A binder for this site on lipoate–protein ligase from Thermoprotei had to solve a problem of mixed chemistry. The surface combined hydrophobic side chains and exposed backbone with charges of both signs, and any polar group buried against it would need a partner to replace the water it lost.

Target sequence: MVEVEVTCRETFRSSKGKTVTVTAVIREGRVVEARLTGDFFVSDDSLFERLEATLSGRDCEGLKSLRLPRVLIGADEGEVVRALLRCLNC

Starting nanobody: QVQLVESGGGLVQAGGSLRLSCAASGRPLSTYNMGWFRQAPGKERDIVAAIFGGDGDAYYADSVKGRFTISRDNAKNTVYLQMNSLKPEDTAVYYCNAESAYYDRGSKGRSWGQGTQVTVSS

Co-folded model of the target and the binder:
């Protein structure tokens, strides 16, 4: 049986006026994978990889409780979480 | 693939100025977010400044605000770092970096130059 995965793309304008896209694969109310693209810069490669990895496997409550390291320049990590919450309809 | 070559480093007295250049080939710089990082002996590589590919906005680390200016010349496919009021604490190897918004972030999605040494004597 093939499990249903849905791809969600949320494009938003950050508080600093940058265009950012969150692309998430969603399965059974959980983020399977999330990737960030757009007009932002990364201050630390390892922390950014951990940021993307930390988003995996999370449901709505898991996302709401996250504390994320500051690694994005031009966007805020909270804005990314809010985009994912929209992907999950919560 | 973008290839980056830094130049303009050297030895300078405290209070002096240097201008670093990062010449790119292979791809237009206008399609990348560009940054300058530095690494002092025994320290991690830290961001210094960045310039965004879309609108040309700049970011500066607190330690260099007001003293350093990042700029871009798309016709020459080159990014610059103007460093004024240099301090001994600015001594480091300076690296240019290109980061594509479309590709994977992190170490796999970045292109780095070889670095250029800046030494600020007291």
């Amino acid at each position: 049986m093939v499990e249903v995965e849905v791809t969600c793309r949320e494009t938003f304008r950050s508080s600093k006026g940058k265009t950012v896209t969150v692309t998430a694969v969603i399965r059974e109310g959980r983020v399977v994978e999330a990737r960030l693209t757009g007009d932002f810069f990364v201050s630390d490669d390892s922390l950014f990889e951990r940021l993307e990895a930390t988003l995996s496997g999370r449901d709505c409550e898991g996302l709401k409780s996250l504390r994320l390291p500051r690694v994005l320049i031009g966007a805020d990590e909270g804005e990314v979480v809010r985009a994912l919450l929209r992907c999950l309809n919560c | 693939q973008v290839q980056l070559v830094e130049s303009g480093g050297g030895l300078v007295q405290a209070g002096g100025s240097l201008r670093l250049s990062c010449a790119a080939s292979g791809r237009p710089l206008s399609t990348y977010n560009m940054g300058w990082f530095r690494q002092a002996p025994g320290k991690e590589r830290d961001i210094v400044a960045a310039i965004f590919g879309g609108d040309g906005d700049a970011y500066y680390a607190d330690s260099v605000k007001g003293r350093f200016t990042i700029s871009r010349d798309n016709a020459k496919n080159t990014v610059y770092l103007q460093m004024n009021s240099l301090k001994p604490e600015d001594t480091a190897v300076y690296y240019c970096n290109a980061e594509s918004a479309y590709y994977d972030r992190g170490s796999k999605g970045r292109s780095w130059g070889q670095g250029t040494q800046v030494t600020v004597s007291s």

All structures and binding effects described here were predicted by computer, and none was measured in a laboratory. Residues were numbered sequentially along each chain, without an antibody scheme. Each mutant was made from the best nanobody so far, called the parent, and compared with it.

## Mutant 1: position 110

Lysine was put in place of Arg110 in CDR3, which formed a salt bridge with target Asp45 and a hydrogen bond to the backbone of target Val42. The mutant was a better predicted binder and became the parent. Lysine kept both bonds, and the pose shifted so that binder Tyr102 and Tyr103 bonded to target Thr37 and Gly38, respectively. The gain may have come from this reseating of the loop.

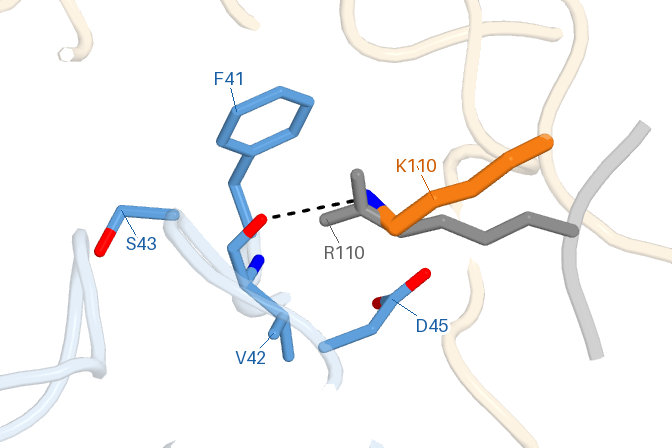
Lysine (orange) in place of Arg110 (gray), with target Phe41, Val42, Ser43 and Asp45 in blue. The close-ups each come from a single predicted structure, whose polar contacts are dashed; some don't hold up in repeat predictions, and the text doesn't count them.

## Mutant 2: position 102

Glutamate went in place of Tyr102 in CDR3, which hydrogen-bonded to target Thr37 and lay against Gly38. This mutation was predicted to be harmful. Glutamate only grazed Thr37, the pose moved, and binder Tyr103 lost its backbone bond. A negative charge may have been unwelcome near target Asp39.

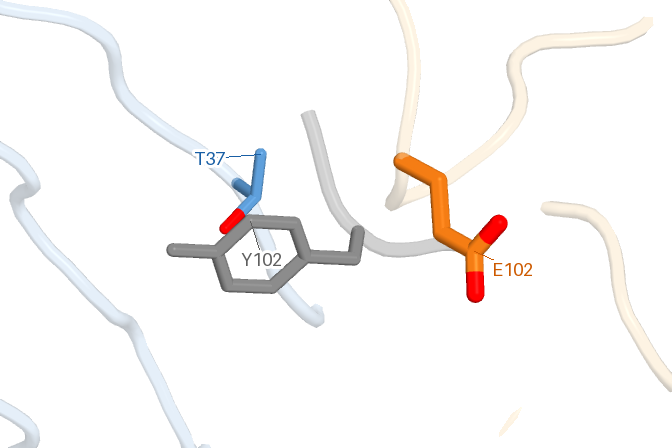
Glutamate in place of Tyr102 near target Thr37, with the parent superimposed on the new pose.

## Mutant 3: position 106

Aspartate was introduced in place of Gly106, a CDR3 residue with no persistent target contact. The mutant outperformed its parent in silico and succeeded it. The new carboxylate formed a salt bridge with target Arg35, probably making an idle position useful.

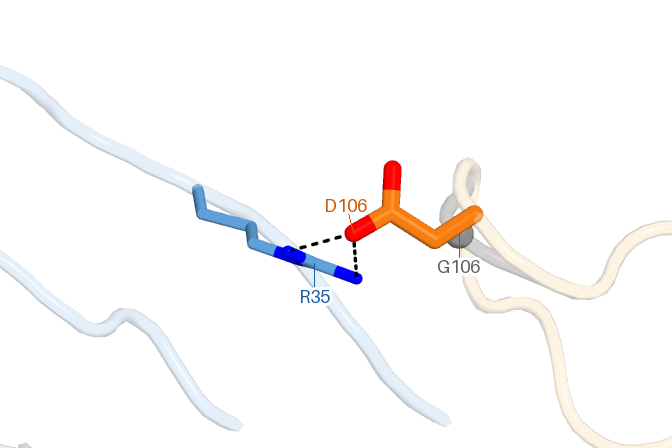
Aspartate in place of Gly106, with target Arg35.

## Mutant 4: position 33

Valine stood in place of Asn33 in CDR1, which touched target Phe41 and hydrogen-bonded to the backbone of Phe40. The result was a much poorer predicted binder. Valine still reached Phe41 but could not make the bond, and binder Glu99 lost its own bond to target Val42. The position apparently needed a hydrogen-bond donor.

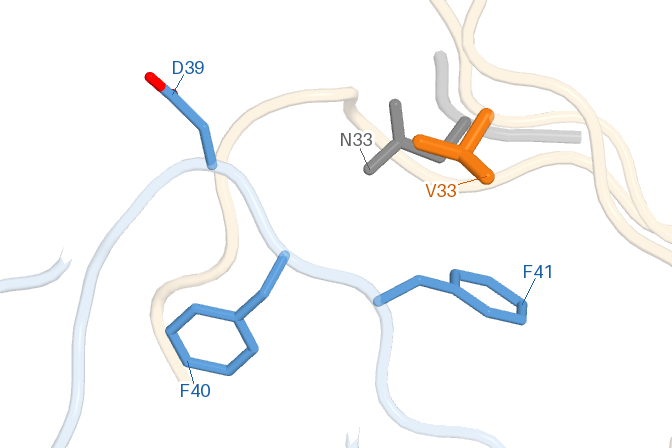
Valine in place of Asn33, with target Asp39, Phe40 and Phe41.

## Mutant 5: position 104

Serine was tried in place of Asp104 in CDR3, which paired with target Arg35 and rested on Thr37. The change was expected to hurt. Serine scarcely reached Thr37, and binder Arg105 lost its salt bridge to target Glu33, suggesting that the aspartate supported a wider charge network.

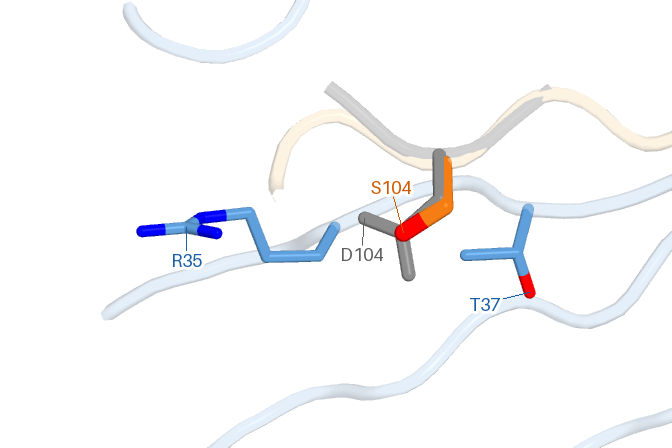
Serine in place of Asp104, with target Arg35 and Thr37.

## Mutant 6: positions 52 and 104

This mutant carried tyrosine in place of Phe52 and glutamine in place of Asp104. Phe52, in CDR2, contacted target Lys18, Phe40, Phe41 and Ile73, while Asp104 paired with Arg35. The mutant underperformed badly in silico. No reliable pose emerged, so its contacts could not be read. Losing the salt bridge plausibly contributed, but the two effects could not be separated.

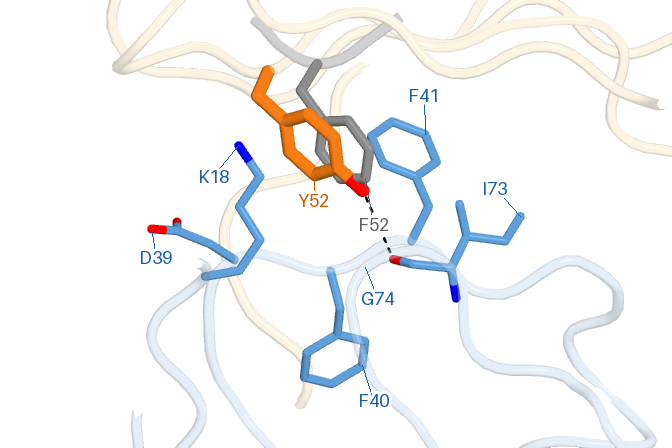
Tyrosine in place of Phe52, with target Lys18, Asp39 to Phe41, Ile73 and Gly74.

## Mutant 7: position 50

Aspartate was put in place of Ala50, whose methyl group in CDR2 sat against target Phe41. The mutation was predicted to be very harmful. The nanobody adopted a different pose, with the aspartate just brushing target Ile73. Burying a charge against an aromatic ring was probably too costly.

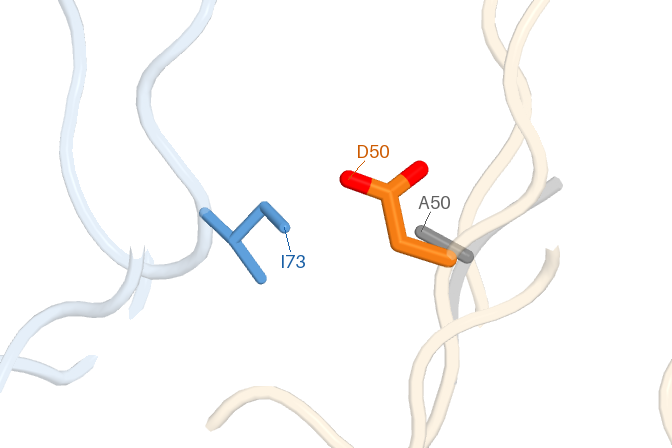
Aspartate in place of Ala50 near target Ile73, with the parent superimposed on the new pose.

## Mutant 8: position 105

Lysine went in place of Arg105 in CDR3, which bridged target Glu33 and Glu52 but lay beside the like-charged Arg35. The swap was predicted to be harmless, though no improvement, and the parent stayed. Lysine kept only the Glu52 bridge, a loss perhaps offset by escaping Arg35.

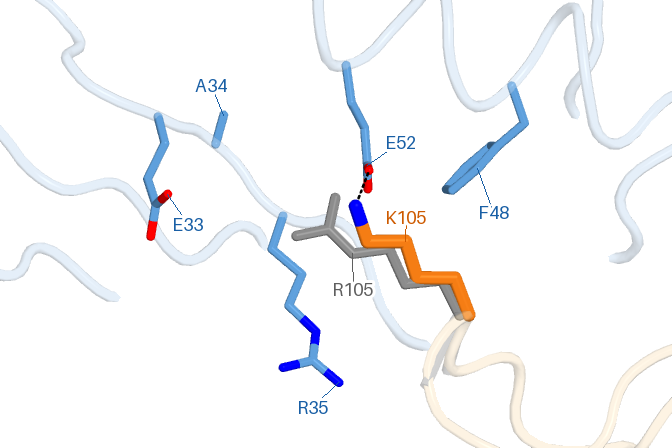
Lysine in place of Arg105, with target Glu33, Ala34, Arg35, Phe48 and Glu52.

## Mutant 9: positions 55 and 106

Tryptophan in place of Asp55 in CDR2 was combined with glutamine in place of Asp106. These aspartates paired with target Lys18 and Arg35, respectively. Together the mutations were expected to hurt severely. Tryptophan found no lasting contact, glutamine hardly met Arg35, and binder Arg105 let go of target Glu33. Lost charge pairing was the likely cause, though neither mutation could be singled out.

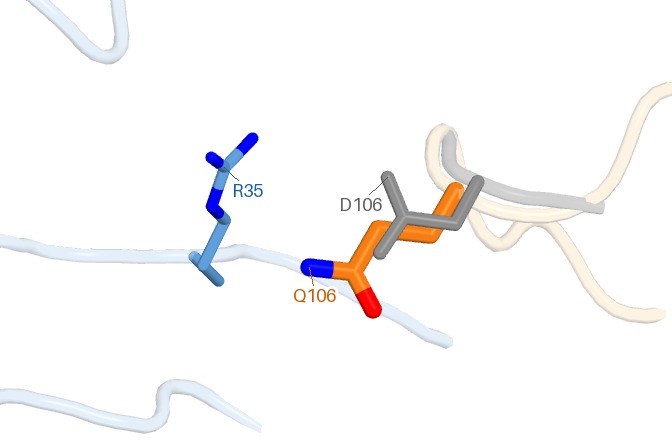
Glutamine in place of Asp106, with target Arg35.

## Mutant 10: position 102

Asparagine was tried in place of Tyr102, the binder's contact with target Thr37 and Gly38. The mutant performed about as well as its parent in silico and was not kept. Asparagine bonded to the Gly38 backbone instead. The ring therefore seemed dispensable, and the earlier glutamate had more likely suffered from its charge.

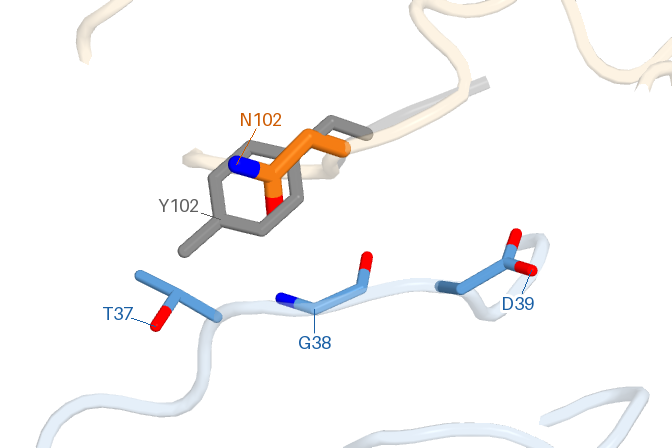
Asparagine in place of Tyr102, with target Thr37, Gly38 and Asp39.

## Mutant 11: position 99

Tyrosine stood in place of Glu99 in CDR3, which touched target Phe41 and bonded to the Val42 backbone, close to the like-charged Asp45. This was a far poorer predicted binder. The ring lay against Phe41 and Val42 without making the bond, and binder Tyr102 and Tyr103 lost their hydrogen bonds too. Its bulk probably disturbed the loop.

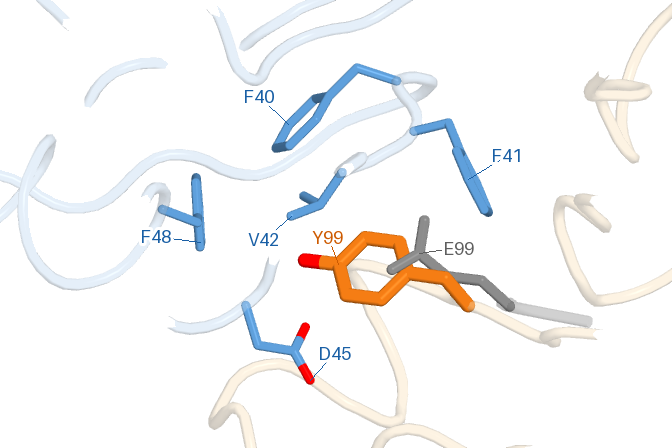
Tyrosine in place of Glu99, with target Phe40 to Val42, Asp45 and Phe48.

## Mutant 12: positions 52 and 103

Methionine in place of Phe52 came with arginine in place of Tyr103. Phe52 touched target Lys18, Phe40, Phe41 and Ile73, while Tyr103 in CDR3 covered Phe40, Val42 and Phe48 and bonded backbone to backbone with Gly38. The mutant underperformed in silico. Arginine kept those contacts, but methionine missed Ile73, and binder Tyr102 and Asp104 lost their bonds to the target. A charge on the hydrophobic patch may have been unfavorable, although neither mutation was tested alone.

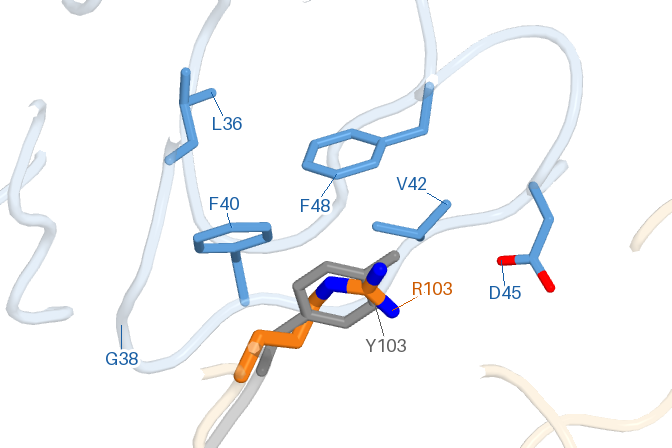
Arginine in place of Tyr103, with target Leu36, Gly38, Phe40, Val42, Asp45 and Phe48.

## Mutant 13: position 33

Aspartate was put in place of Asn33, which touched target Phe41 and bonded to the Phe40 backbone. The mutation was predicted to be harmful. Aspartate kept the Phe41 contact but lost the bond. Despite its similar shape it lacked an amide to donate, which, as with valine, probably explained the result.

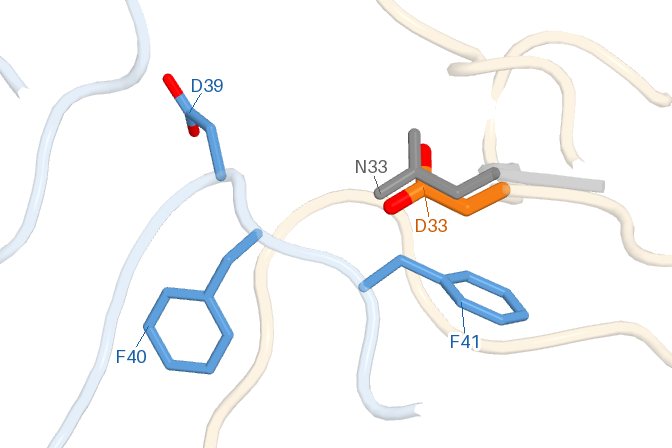
Aspartate in place of Asn33, with target Asp39, Phe40 and Phe41.

## Mutant 14: position 99

Glutamine went in place of Glu99, which touched target Phe41 and bonded to Val42 near Asp45. Predicted to be helpful, the mutation was carried forward. Glutamine preserved the bond and lay against both Phe41 and Val42, while binder Asn33 switched its hydrogen bond to target Asp39. The amide presumably relieved repulsion from Asp45 without the bulk of tyrosine.

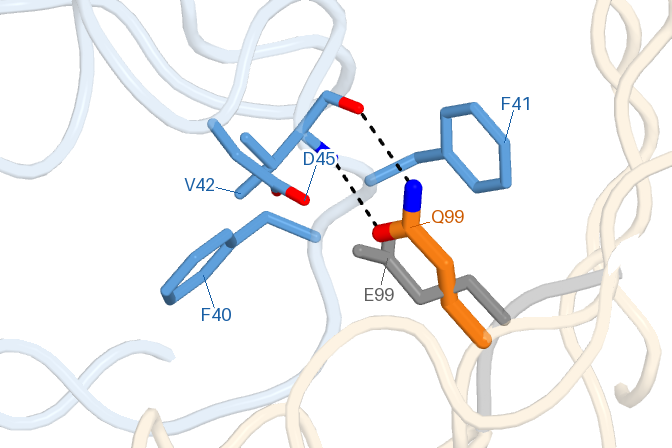
Glutamine in place of Glu99, with target Phe40 to Val42 and Asp45.

## Mutant 15: position 59

Leucine was introduced in place of Tyr59, which leaned on target Ile73 from CDR2. The mutant was a much poorer predicted binder. Leucine still touched Ile73, and the only listed loss was between binder Gln99 and target Val42. The contacts did not explain so large an effect.

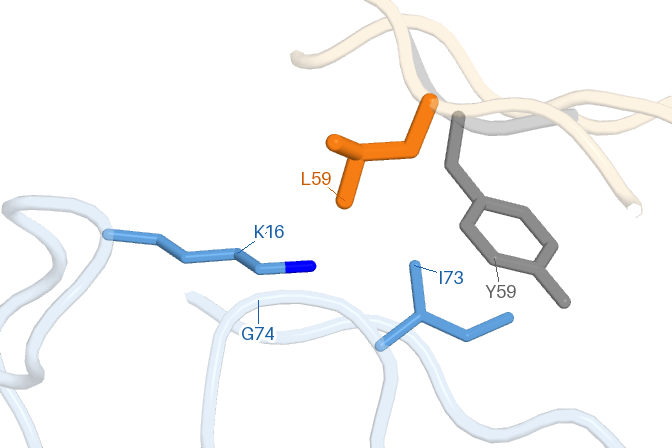
Leucine in place of Tyr59, with target Lys16, Ile73 and Gly74.

## Mutant 16: position 31

Glutamate stood in place of Thr31, a CDR1 residue with no regular target contact. The mutation was expected neither to help nor to hurt, and the parent stayed. Glutamate found no partner either, presumably remaining in solvent.

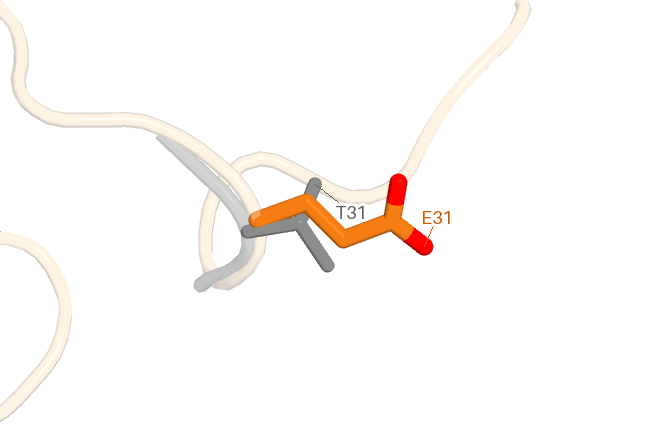
Glutamate in place of Thr31, with no target residue near enough to draw.

## Mutant 17: positions 52 and 102

Asparagine in place of Phe52 was combined with arginine in place of Tyr102. In this parent Phe52 touched target Lys18, Asp39, Phe40, Ile73 and Gly74, and Tyr102 contacted Thr37 and Gly38. The mutant outperformed the parent in silico and replaced it. Asparagine stayed against Lys18 and hydrogen-bonded to Asp39, whereas arginine only skimmed Gly38. The new bond or a longer-range attraction to acidic target residues could have helped, but neither mutation could be credited alone.

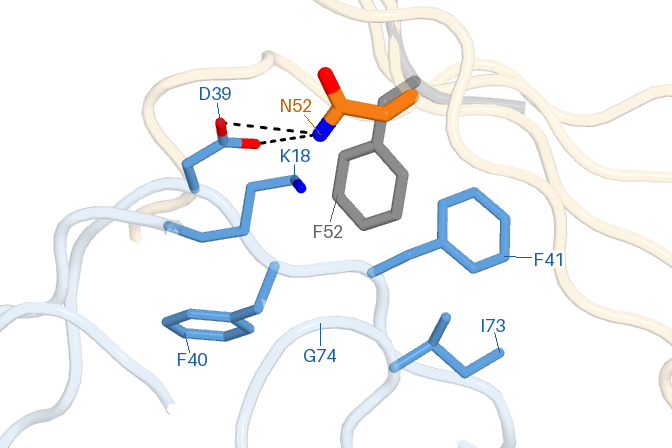
Asparagine in place of Phe52, with target Lys18, Asp39 to Phe41, Ile73 and Gly74.

## The resulting nanobody

Mutant 17 was the best overall, a far better predicted binder than the starting nanobody, with a confidently modelled interface. It carried Asn52, Gln99, Arg102, Asp106 and Lys110.

Final sequence: QVQLVESGGGLVQAGGSLRLSCAASGRPLSTYNMGWFRQAPGKERDIVAAINGGDGDAYYADSVKGRFTISRDNAKNTVYLQMNSLKPEDTAVYYCNAQSARYDRDSKGKSWGQGTQVTVSS

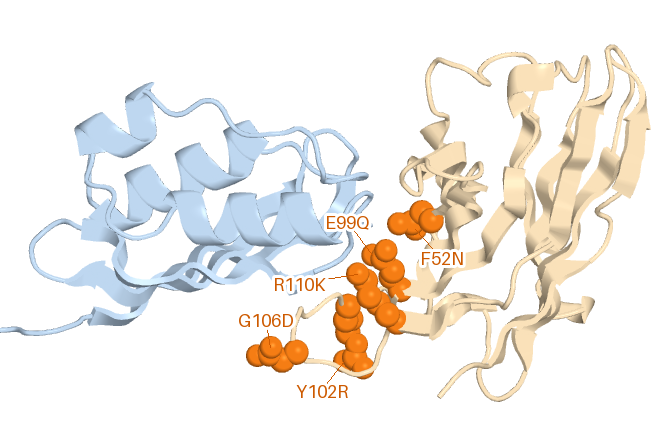
The final complex, with the target in pale blue, the binder in pale orange and the mutated side chains as orange spheres.

## What the target wanted

The predictions favored uncharged surroundings for target Phe41, supplied by binder Phe37, Ile47 and the small Ala50. They also favored keeping tyrosines at binder position 59, against target Ile73, and position 103, over Phe40, Val42 and Phe48, though the latter was never changed alone. Neutral amides at binder positions 33 and 99 suited the polar groups from target Asp39 to Val42, and another at 52 belonged to the best combination.

Around this core, the predictions favored complementary charges: binder aspartates at 55 and 57 for target Lys18 and at 104 and 106 for Arg35, a basic residue at 105 for Glu52, and lysine at 110 for Asp45. They disfavored acids at binder positions 33, 50 and 102, valine at 33, a bulky ring at 99, leucine at 59, and removal of the aspartates facing target Arg35.